Engineer: The target is a DUF4440 domain-containing protein from Exiguobacterium: MTLENTMHQLQESMLKGDLTQVSHLLSPEFTFIDALGRSFDAETYLDHYVDPENIRWLSRTDDFSYIDHFEDTAIQYSLTEDRFEYGTTQYVGRFRVVSVYRATTEGWKWHFGQLTSLDPS

The starting antibody Fv, numbered sequentially along each chain, is: VH: QVQLQESGPGLVQPSQSLSITCTVSGFSLKAYTIHWVRQSPGKGLEWLGVIWSDDKTYYNAAFISRLSISKDNSKSQVFFKMNSLQTNDTAIYFCVREALVLKVLYYWGQGTLVTVSA VL: DVLMTQTPLSLPVSLGDQASISCRSSQTLLDSDGDNRLEWYLQKPGQSPKLLIYKASNRASGVPDRFSGSGSGTDFTLKISRVEAADLGVYYCFQSVNYPYTFGGGTKLEIK

Predicted starting complex, target first:
């Protein structure tokens, strides 16, 4: 599976809340740091940011992306606008996103993600 | 916010059947694998069986003749039934959520004590 | 069934000591992917077991680096470099390579 296919499937699966598909695209060592500085592993990321029991994604758009590729590792830099519901409240946020992907025998996996908020605090 | 909570009868007489309900919250049950484990003074921790997201099951051979696991995704409940209880079935019974990525036993319920006594 | 033998059964320590717990399996725990399907759990008094180490040597999220797991095949070790009060309880090893999945008998880490 190419890196571009992994990134595409990841975005589609997250928008659909497809826990099983997203779980196949995460490395076992996956770490995510959200815009509040909270750290998540693969399991807690799935619970908090994917599971439709807890979150409903409305949209995610990418305005800019650059990929720096090193053998079995790729670093993606992007700007996003995310819209989602958590509980009964809708949120809109704009973020600078850094993602690290690792090539494995099963294809490319998302290994690390970090958000920095672009919105005024 | 992920929670699993077992609810069982507490006290059961020998030869009776045991029914335990595991009620889950904070996750979509239909996407996860749930295991059952018990803990007793005589045998420590014992793995009893599993129900996968597609409702298929697999049971420890030592219990297969008297064990049944099922679930209702719409109610966020997993059901455990074991027939023909004896005093050595006295234990704390746990339901346990498997991690999706690591495929390990990850979130454990608090457990429910079942005492088998005449 | 895969037999999981833990030693010692009881491990009295002083706070700040190093502790070492052994788990031996009757069959190899290597799966077809080359991973050792061996986990370590800690059960504190009155609580459910909590995952410490997966696949023999990997710390679960939030587990301090004073915990380390090692070993391969049939012989595994959990080490705690400096025991703290929060580390007291019963440690279990667990295999998920062959049905039925099985636990070790437990090692109680307790104050001298």
């Amino acid at each position: 599976m190419t890196l571009e296919n992994t990134m595409h499937q990841l975005q589609e699966s997250m928008l659909k809340g497809d826990l099983t598909q997203v779980s196949h695209l995460l490395s076992p060592e996956f770490t995510f740091i959200d815009a509040l500085g909270r750290s998540f592993d693969a399991e807690t990321y799935l619970d908090h940011y994917v599971d439709p029991e807890n979150i409903r994604w409305l949209s995610r758009t990418d305005d800019f992306s650059y990929i720096d590729h090193f053998e079995d590792t790729a670093i993606q830099y992007s700007l996003t606008e995310d819209r989602f519901e958590y509980g009964t409240t809708q949120y809109v946020g704009r973020f600078r996103v850094v993602s690290v992907y690792r090539a494995t025998t099963e294809g490319w996996k998302w290994h690390f993600g970090q958000l920095t908020s672009l919105d005024p605090s | 916010q992920v929670q699993l909570q077992e609810s069982g009868p507490g006290l059961v007489q020998p030869s009776q059947s045991l029914s335990i309900t595991c009620t889950v919250s904070g996750f979509s049950l239909k996407a996860y694998t749930i295991h059952w484990v018990r803990q007793s003074p005589g045998k420590g921790l014992e793995w009893l069986g599993v129900i996968w997201s597609d409702d298929k099951t697999y049971y420890n051979a030592a219990f297969i003749s008297r064990l049944s696991i099922s679930k209702d995704n719409s109610k966020s409940q997993v059901f455990f039934k074991m027939n023909s209880l004896q005093t050595n079935d006295t234990a704390i019974y746990f339901c346990v959520r498997e991690a999706l990525v690591l495929k390990v036993l990850y979130y454990w319920g608090q457990g429910t004590l079942v005492t088998v006594s005449a | 069934d895969v037999l999981m033998t833990q030693t010692p059964l009881s491990l009295p320590v002083s706070l700040g000591d190093q502790a070492s717990i052994s788990c031996r399996s009757s069959q190899t725990l290597l799966d077809s992917d080359g991973d050792n399907r061996l986990e370590w759990y800690l059960q504190k008094p009155g609580q459910s077991p909590k995952l410490l180490i997966y696949k023999a040597s990997n710390r679960a999220s939030g587990v301090p680096d004073r915990f380390s797991g090692s070993g391969s095949g049939t012989d595994f070790t959990l080490k705690i470099s400096r025991v703290e009060a929060a580390d007291l309880g019963v440690y279990y090893c667990f295999q998920s390579v062959n049905y039925p999945y099985t636990f070790g008998g437990g090692t109680k880490l307790e104050i001298k």

Analyst: All structures and binding effects here are computed, and would need confirming by experiment.

Engineer: Heavy-chain R97 in CDR-H3 forms salt bridges with target E43 and D47. Is R97K better, worse or the same for binding?

Analyst: Far worse in prediction, with no reliable bound structure. Lysine keeps the charge, so arginine's broad, forked tip probably matters for reaching both acids.

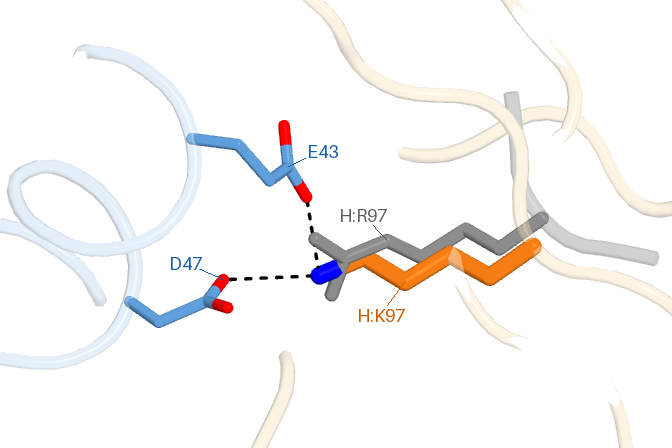
Heavy-chain R97K beside target E43 and D47, with the old side chain gray, the new one orange and target residues blue. Each close-up shows one of several predicted models, with close polar atoms joined by dashes; only those that persist from model to model count as bonds in the text.

Engineer: Light-chain Y99 in CDR-L3 has no stable target contact. Is binding diminished in the Y99L mutant?

Analyst: No, it is predicted to be enhanced, making this the best design so far. Leucine makes no stable contact either, so the interface doesn't explain the gain.

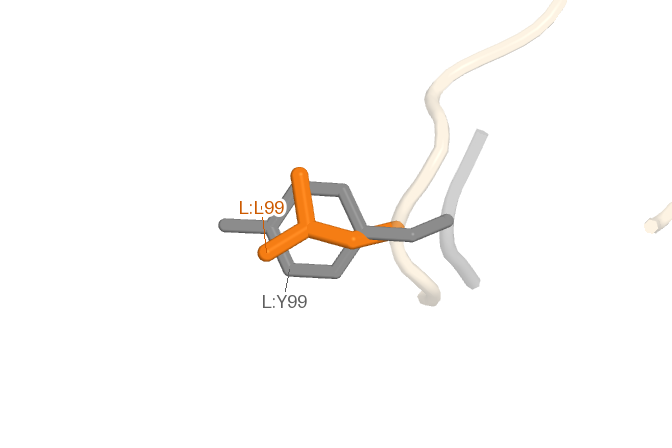
Light-chain Y99L, with no target residue near enough to draw.

Engineer: Heavy-chain G26 hydrogen-bonds through its backbone to target N54, and F27 grazes D51 and E53. Heavy-chain L100 packs against target L19, S23 and L46, with a backbone hydrogen bond to E43. Does binding rise after G26R+F27L+L100F?

Analyst: No, predicted binding falls sharply, and the binder's placement becomes uncertain. Losing glycine's flexibility or crowding the leucine's site could be responsible, but no change can be singled out.

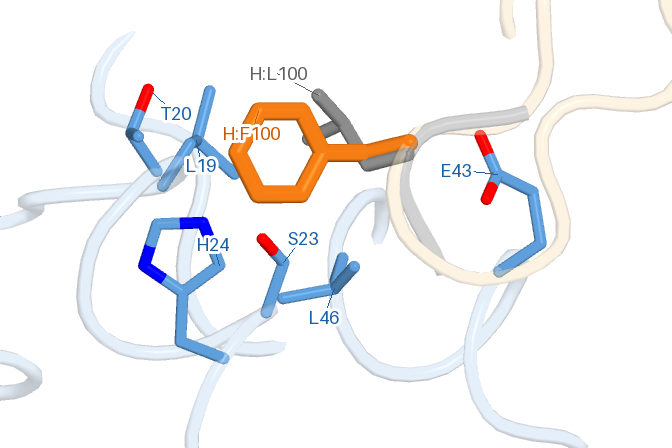
Heavy-chain L100F overlaid on the earlier design's pose, with target L19, T20, S23, H24, E43 and L46.

Engineer: Heavy-chain W52 in CDR-H2 has no lasting contact with the target. How does W52N compare with the best design so far?

Analyst: It is predicted to bind more tightly, and joins light-chain Y99L in the design. Asparagine also stays off the target, so any effect is presumably indirect.

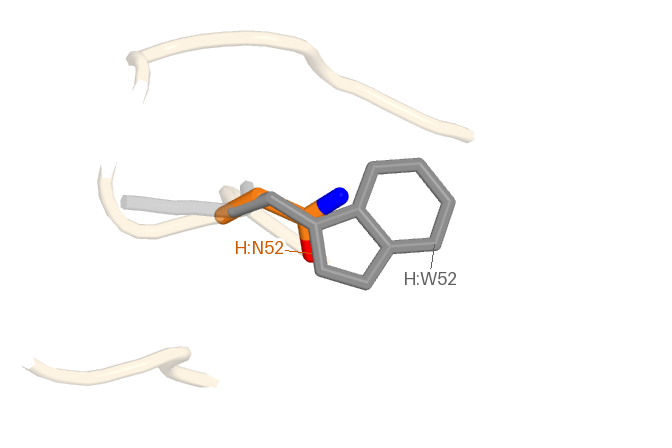
Heavy-chain W52N, with no target residue within drawing range.

Engineer: In heavy-chain CDR-H3, E98 has no regular target contact, A99 rests against target E43, and L102 against P28. Would E98Q+A99G+L102I make the complex more or less stable?

Analyst: More stable, by prediction, and all three carry forward. Q98 stays off the target, G99 only brushes E43, and I102 still meets P28. Removing a negative charge near an acidic surface or freeing the loop might help, but their shares are unknown.

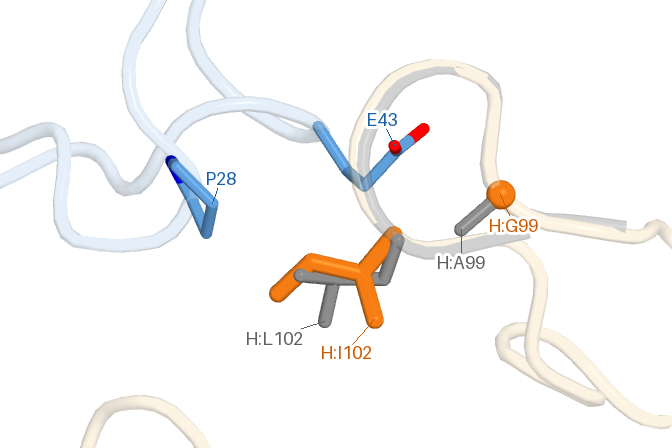
Heavy-chain L102I and A99G with target P28 and E43.

Engineer: Heavy-chain L100 lies against target L19, S23 and L46, its backbone bonded to E43. Is L100I better, worse or the same?

Analyst: About the same in prediction, so leucine stays. Isoleucine keeps S23 and the backbone bond but loses L19 and L46, suggesting some latitude in this side chain's shape.

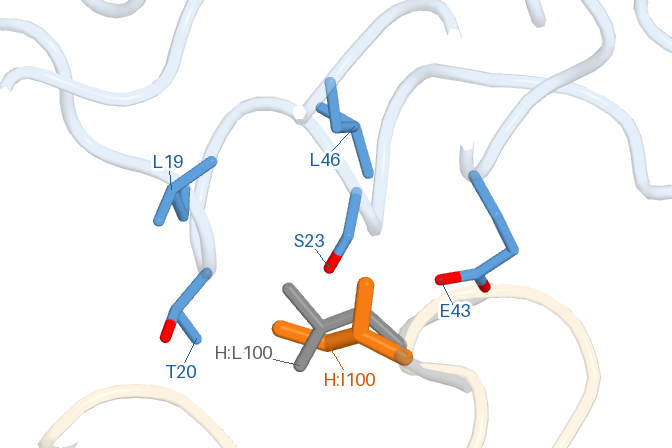
Heavy-chain L100I with target L19, T20, S23, E43 and L46.

Engineer: Heavy-chain V101 nestles against target S23, L26 and A42, and its backbone bonds to E43. Does V101A diminish binding?

Analyst: Yes, predicted binding is diminished. Alanine retains only A42 and the backbone bond, while heavy-chain I102 shifts from target P28 to D41 and E43. Valine's branches probably fill this patch and hold the loop in position.

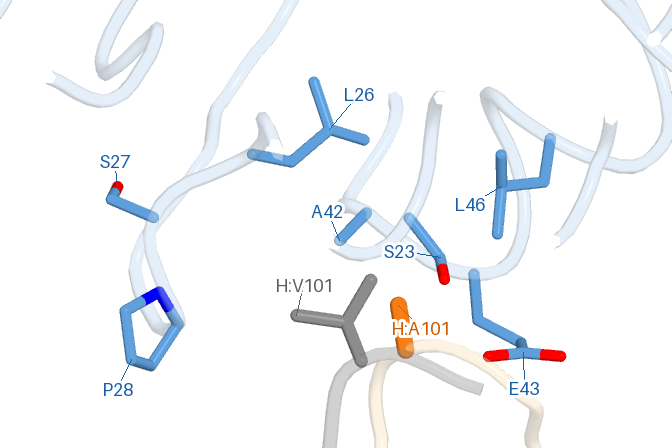
Heavy-chain V101A with target S23, L26, S27, P28, A42, E43 and L46.

Engineer: Heavy-chain Y106 in CDR-H3 hydrogen-bonds to target D41 and leans on E43. Does binding rise after Y106N?

Analyst: No, it stays roughly flat in prediction, and tyrosine remains. Asparagine just skims E43, and heavy-chain Y107 loses its bond to target D47. Light-chain S61 gains a hydrogen bond to D41, which may compensate.

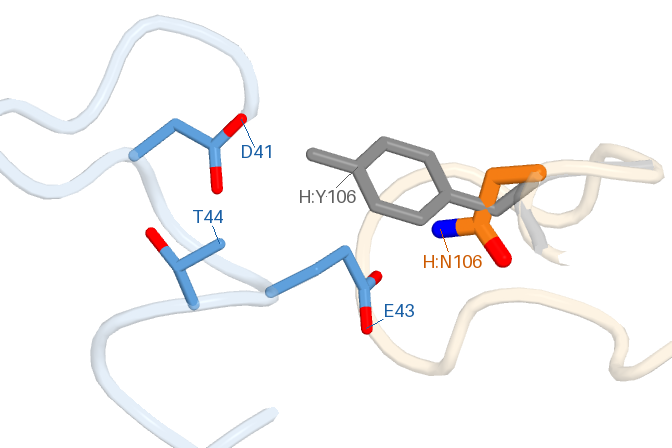
Heavy-chain Y106N with target D41, E43 and T44.

Engineer: Next door, heavy-chain Y107 hydrogen-bonds to target D47. How does the Y107I mutant bind?

Analyst: Much like the best design so far, by prediction, so it isn't adopted. Isoleucine has no stable target contact, and light-chain S61 again bonds to D41. The tyrosine's bond looks dispensable, perhaps because heavy-chain R97 already engages D47.

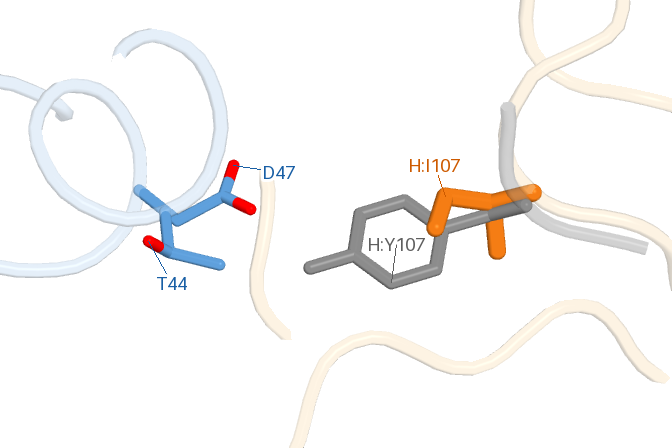
Heavy-chain Y107I with target T44 and D47.

Engineer: Heavy-chain G99 only brushes target E43. Would G99L make the complex more or less stable?

Analyst: Much less stable, as modelled. Leucine presses against E43 and the interface rearranges. Heavy-chain S28, Y32 and V101 gain contacts with target E53, D47 and E43 respectively, but V2 loses D47, V101 loses L26 and I102 loses P28. The bulk probably displaces the loop.

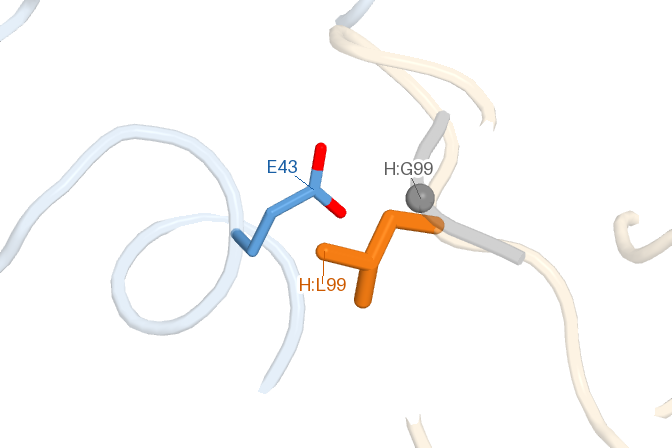
Heavy-chain G99L with target E43.

Engineer: Light-chain S61 in CDR-L2 sits against target D41. Is S61N better, worse or the same?

Analyst: Predicted to be about the same, so serine stays. Asparagine touches D41 too, and either small polar residue seems to suit this spot.

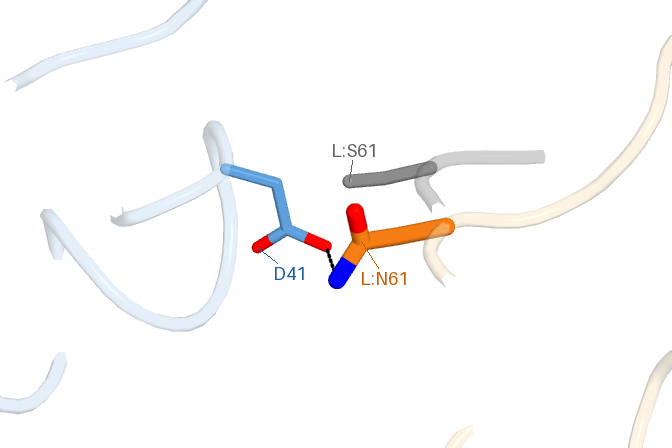
Light-chain S61N with target D41.

Engineer: Back at heavy-chain G99, which grazes target E43, is binding diminished by G99N?

Analyst: Yes, it is predicted to weaken. Asparagine packs against E43 and heavy-chain Y32 gains a bond to target D47, but V101 loses its backbone bond to E43, and Y106 loses D41 and E43. As with leucine, space seems to be the problem.

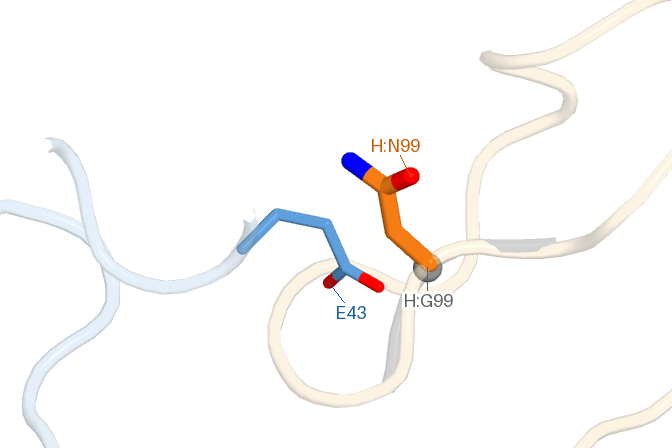
Heavy-chain G99N with target E43.

Engineer: Heavy-chain F27 in CDR-H1 lightly touches target D47, D51, E53 and N54. Does binding rise after F27R?

Analyst: No, predicted binding drops steeply. Arginine merely grazes E53. Heavy-chain V2 loses target D47, and the G26 and S28 backbones lose their bonds to N54 and D51. New bonds form from heavy-chain I102 to E43 and light-chain Y54 to P28. Phenylalanine likely supports the loop's shape, which a charged residue cannot do, even near acids.

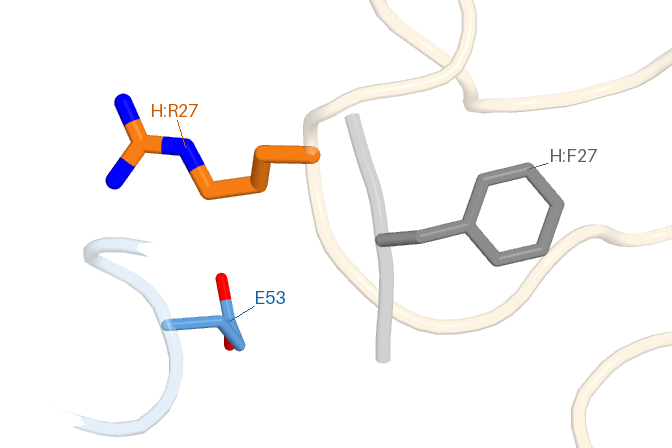
Heavy-chain F27R with target E53, the old binder overlaid on the new pose.

Engineer: Heavy-chain Y106 bonds to target D41 and packs against E43. How does Y106H compare?

Analyst: It is expected to bind about as well, and tyrosine is kept. Histidine retains the E43 packing, light-chain S61 takes over the D41 bond, and heavy-chain Y107 loses D47. This position again looks tolerant.

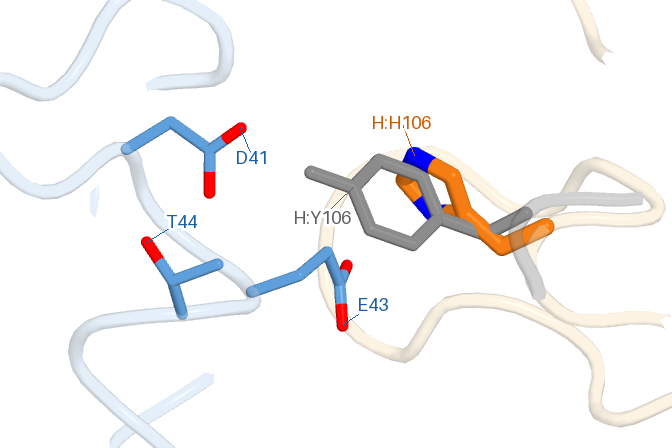
Heavy-chain Y106H with target D41, E43 and T44.

Engineer: Heavy-chain G26 bonds to target N54, G99 brushes E43, and L100 contacts L19, S23, L46 and E43. Would G26L+G99N+L100Y make the complex more or less stable?

Analyst: Far less stable in prediction, with no dependable bound structure. G99N is unfavorable alone. The other changes may add strain or crowding, but neither is tested separately.

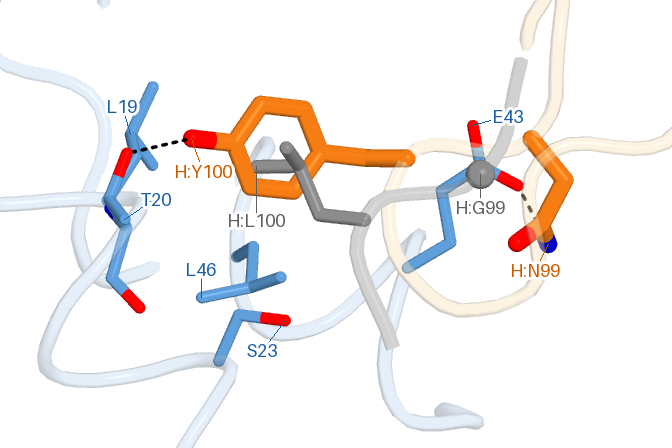
Heavy-chain L100Y and G99N with target L19, T20, S23, E43 and L46.

Engineer: Heavy-chain I102 rests on target P28, while light-chain S32 in CDR-L1 and N98 in CDR-L3 have no stable target contact. Is I102L+S32D+N98Q better, worse or the same?

Analyst: About the same by prediction, so none is kept. Leucine still meets P28, and the light-chain positions stay off the target. Either hydrophobic isomer seems to suit the proline ring.

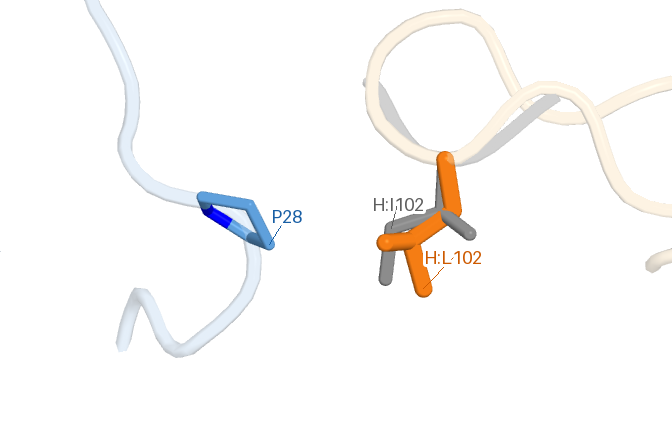
Heavy-chain I102L with target P28.

Engineer: Which design is best overall?

Analyst: The one combining light-chain Y99L with heavy-chain W52N+E98Q+A99G+L102I. It has a confidently modelled interface and is predicted to bind far better than the start: VH: QVQLQESGPGLVQPSQSLSITCTVSGFSLKAYTIHWVRQSPGKGLEWLGVINSDDKTYYNAAFISRLSISKDNSKSQVFFKMNSLQTNDTAIYFCVRQGLVIKVLYYWGQGTLVTVSA VL: DVLMTQTPLSLPVSLGDQASISCRSSQTLLDSDGDNRLEWYLQKPGQSPKLLIYKASNRASGVPDRFSGSGSGTDFTLKISRVEAADLGVYYCFQSVNLPYTFGGGTKLEIK

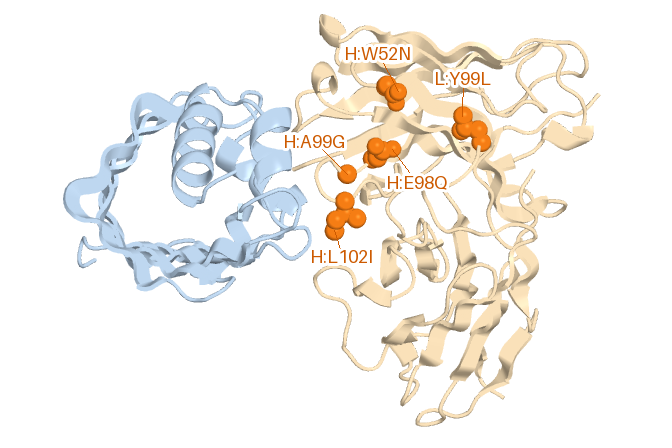
The final complex, with the target pale blue, the binder pale orange and side chains differing from the start as orange spheres.

Engineer: What does this target want from a binder?

Analyst: The predictions favor arginine at heavy-chain 97, bridging target E43 and D47. They also favor aliphatic side chains along CDR-H3: leucine or isoleucine at 100, valine at 101 against target S23, L26 and A42, and isoleucine or leucine at 102 against P28. In CDR-H1, they favor keeping F27, whose neighbors G26 and S28 bond to target N54 and D51.

Heavy-chain 106 and 107 and light-chain 61 tolerate the changes tried, and the smaller heavy-chain N52 and light-chain L99 are favored without steadily touching the target. The predictions argue against heavy-chain lysine at 97, bulk at 99, alanine at 101 and arginine at 27. Combinations that replace G26 and put an aromatic ring at 100 also fare poorly.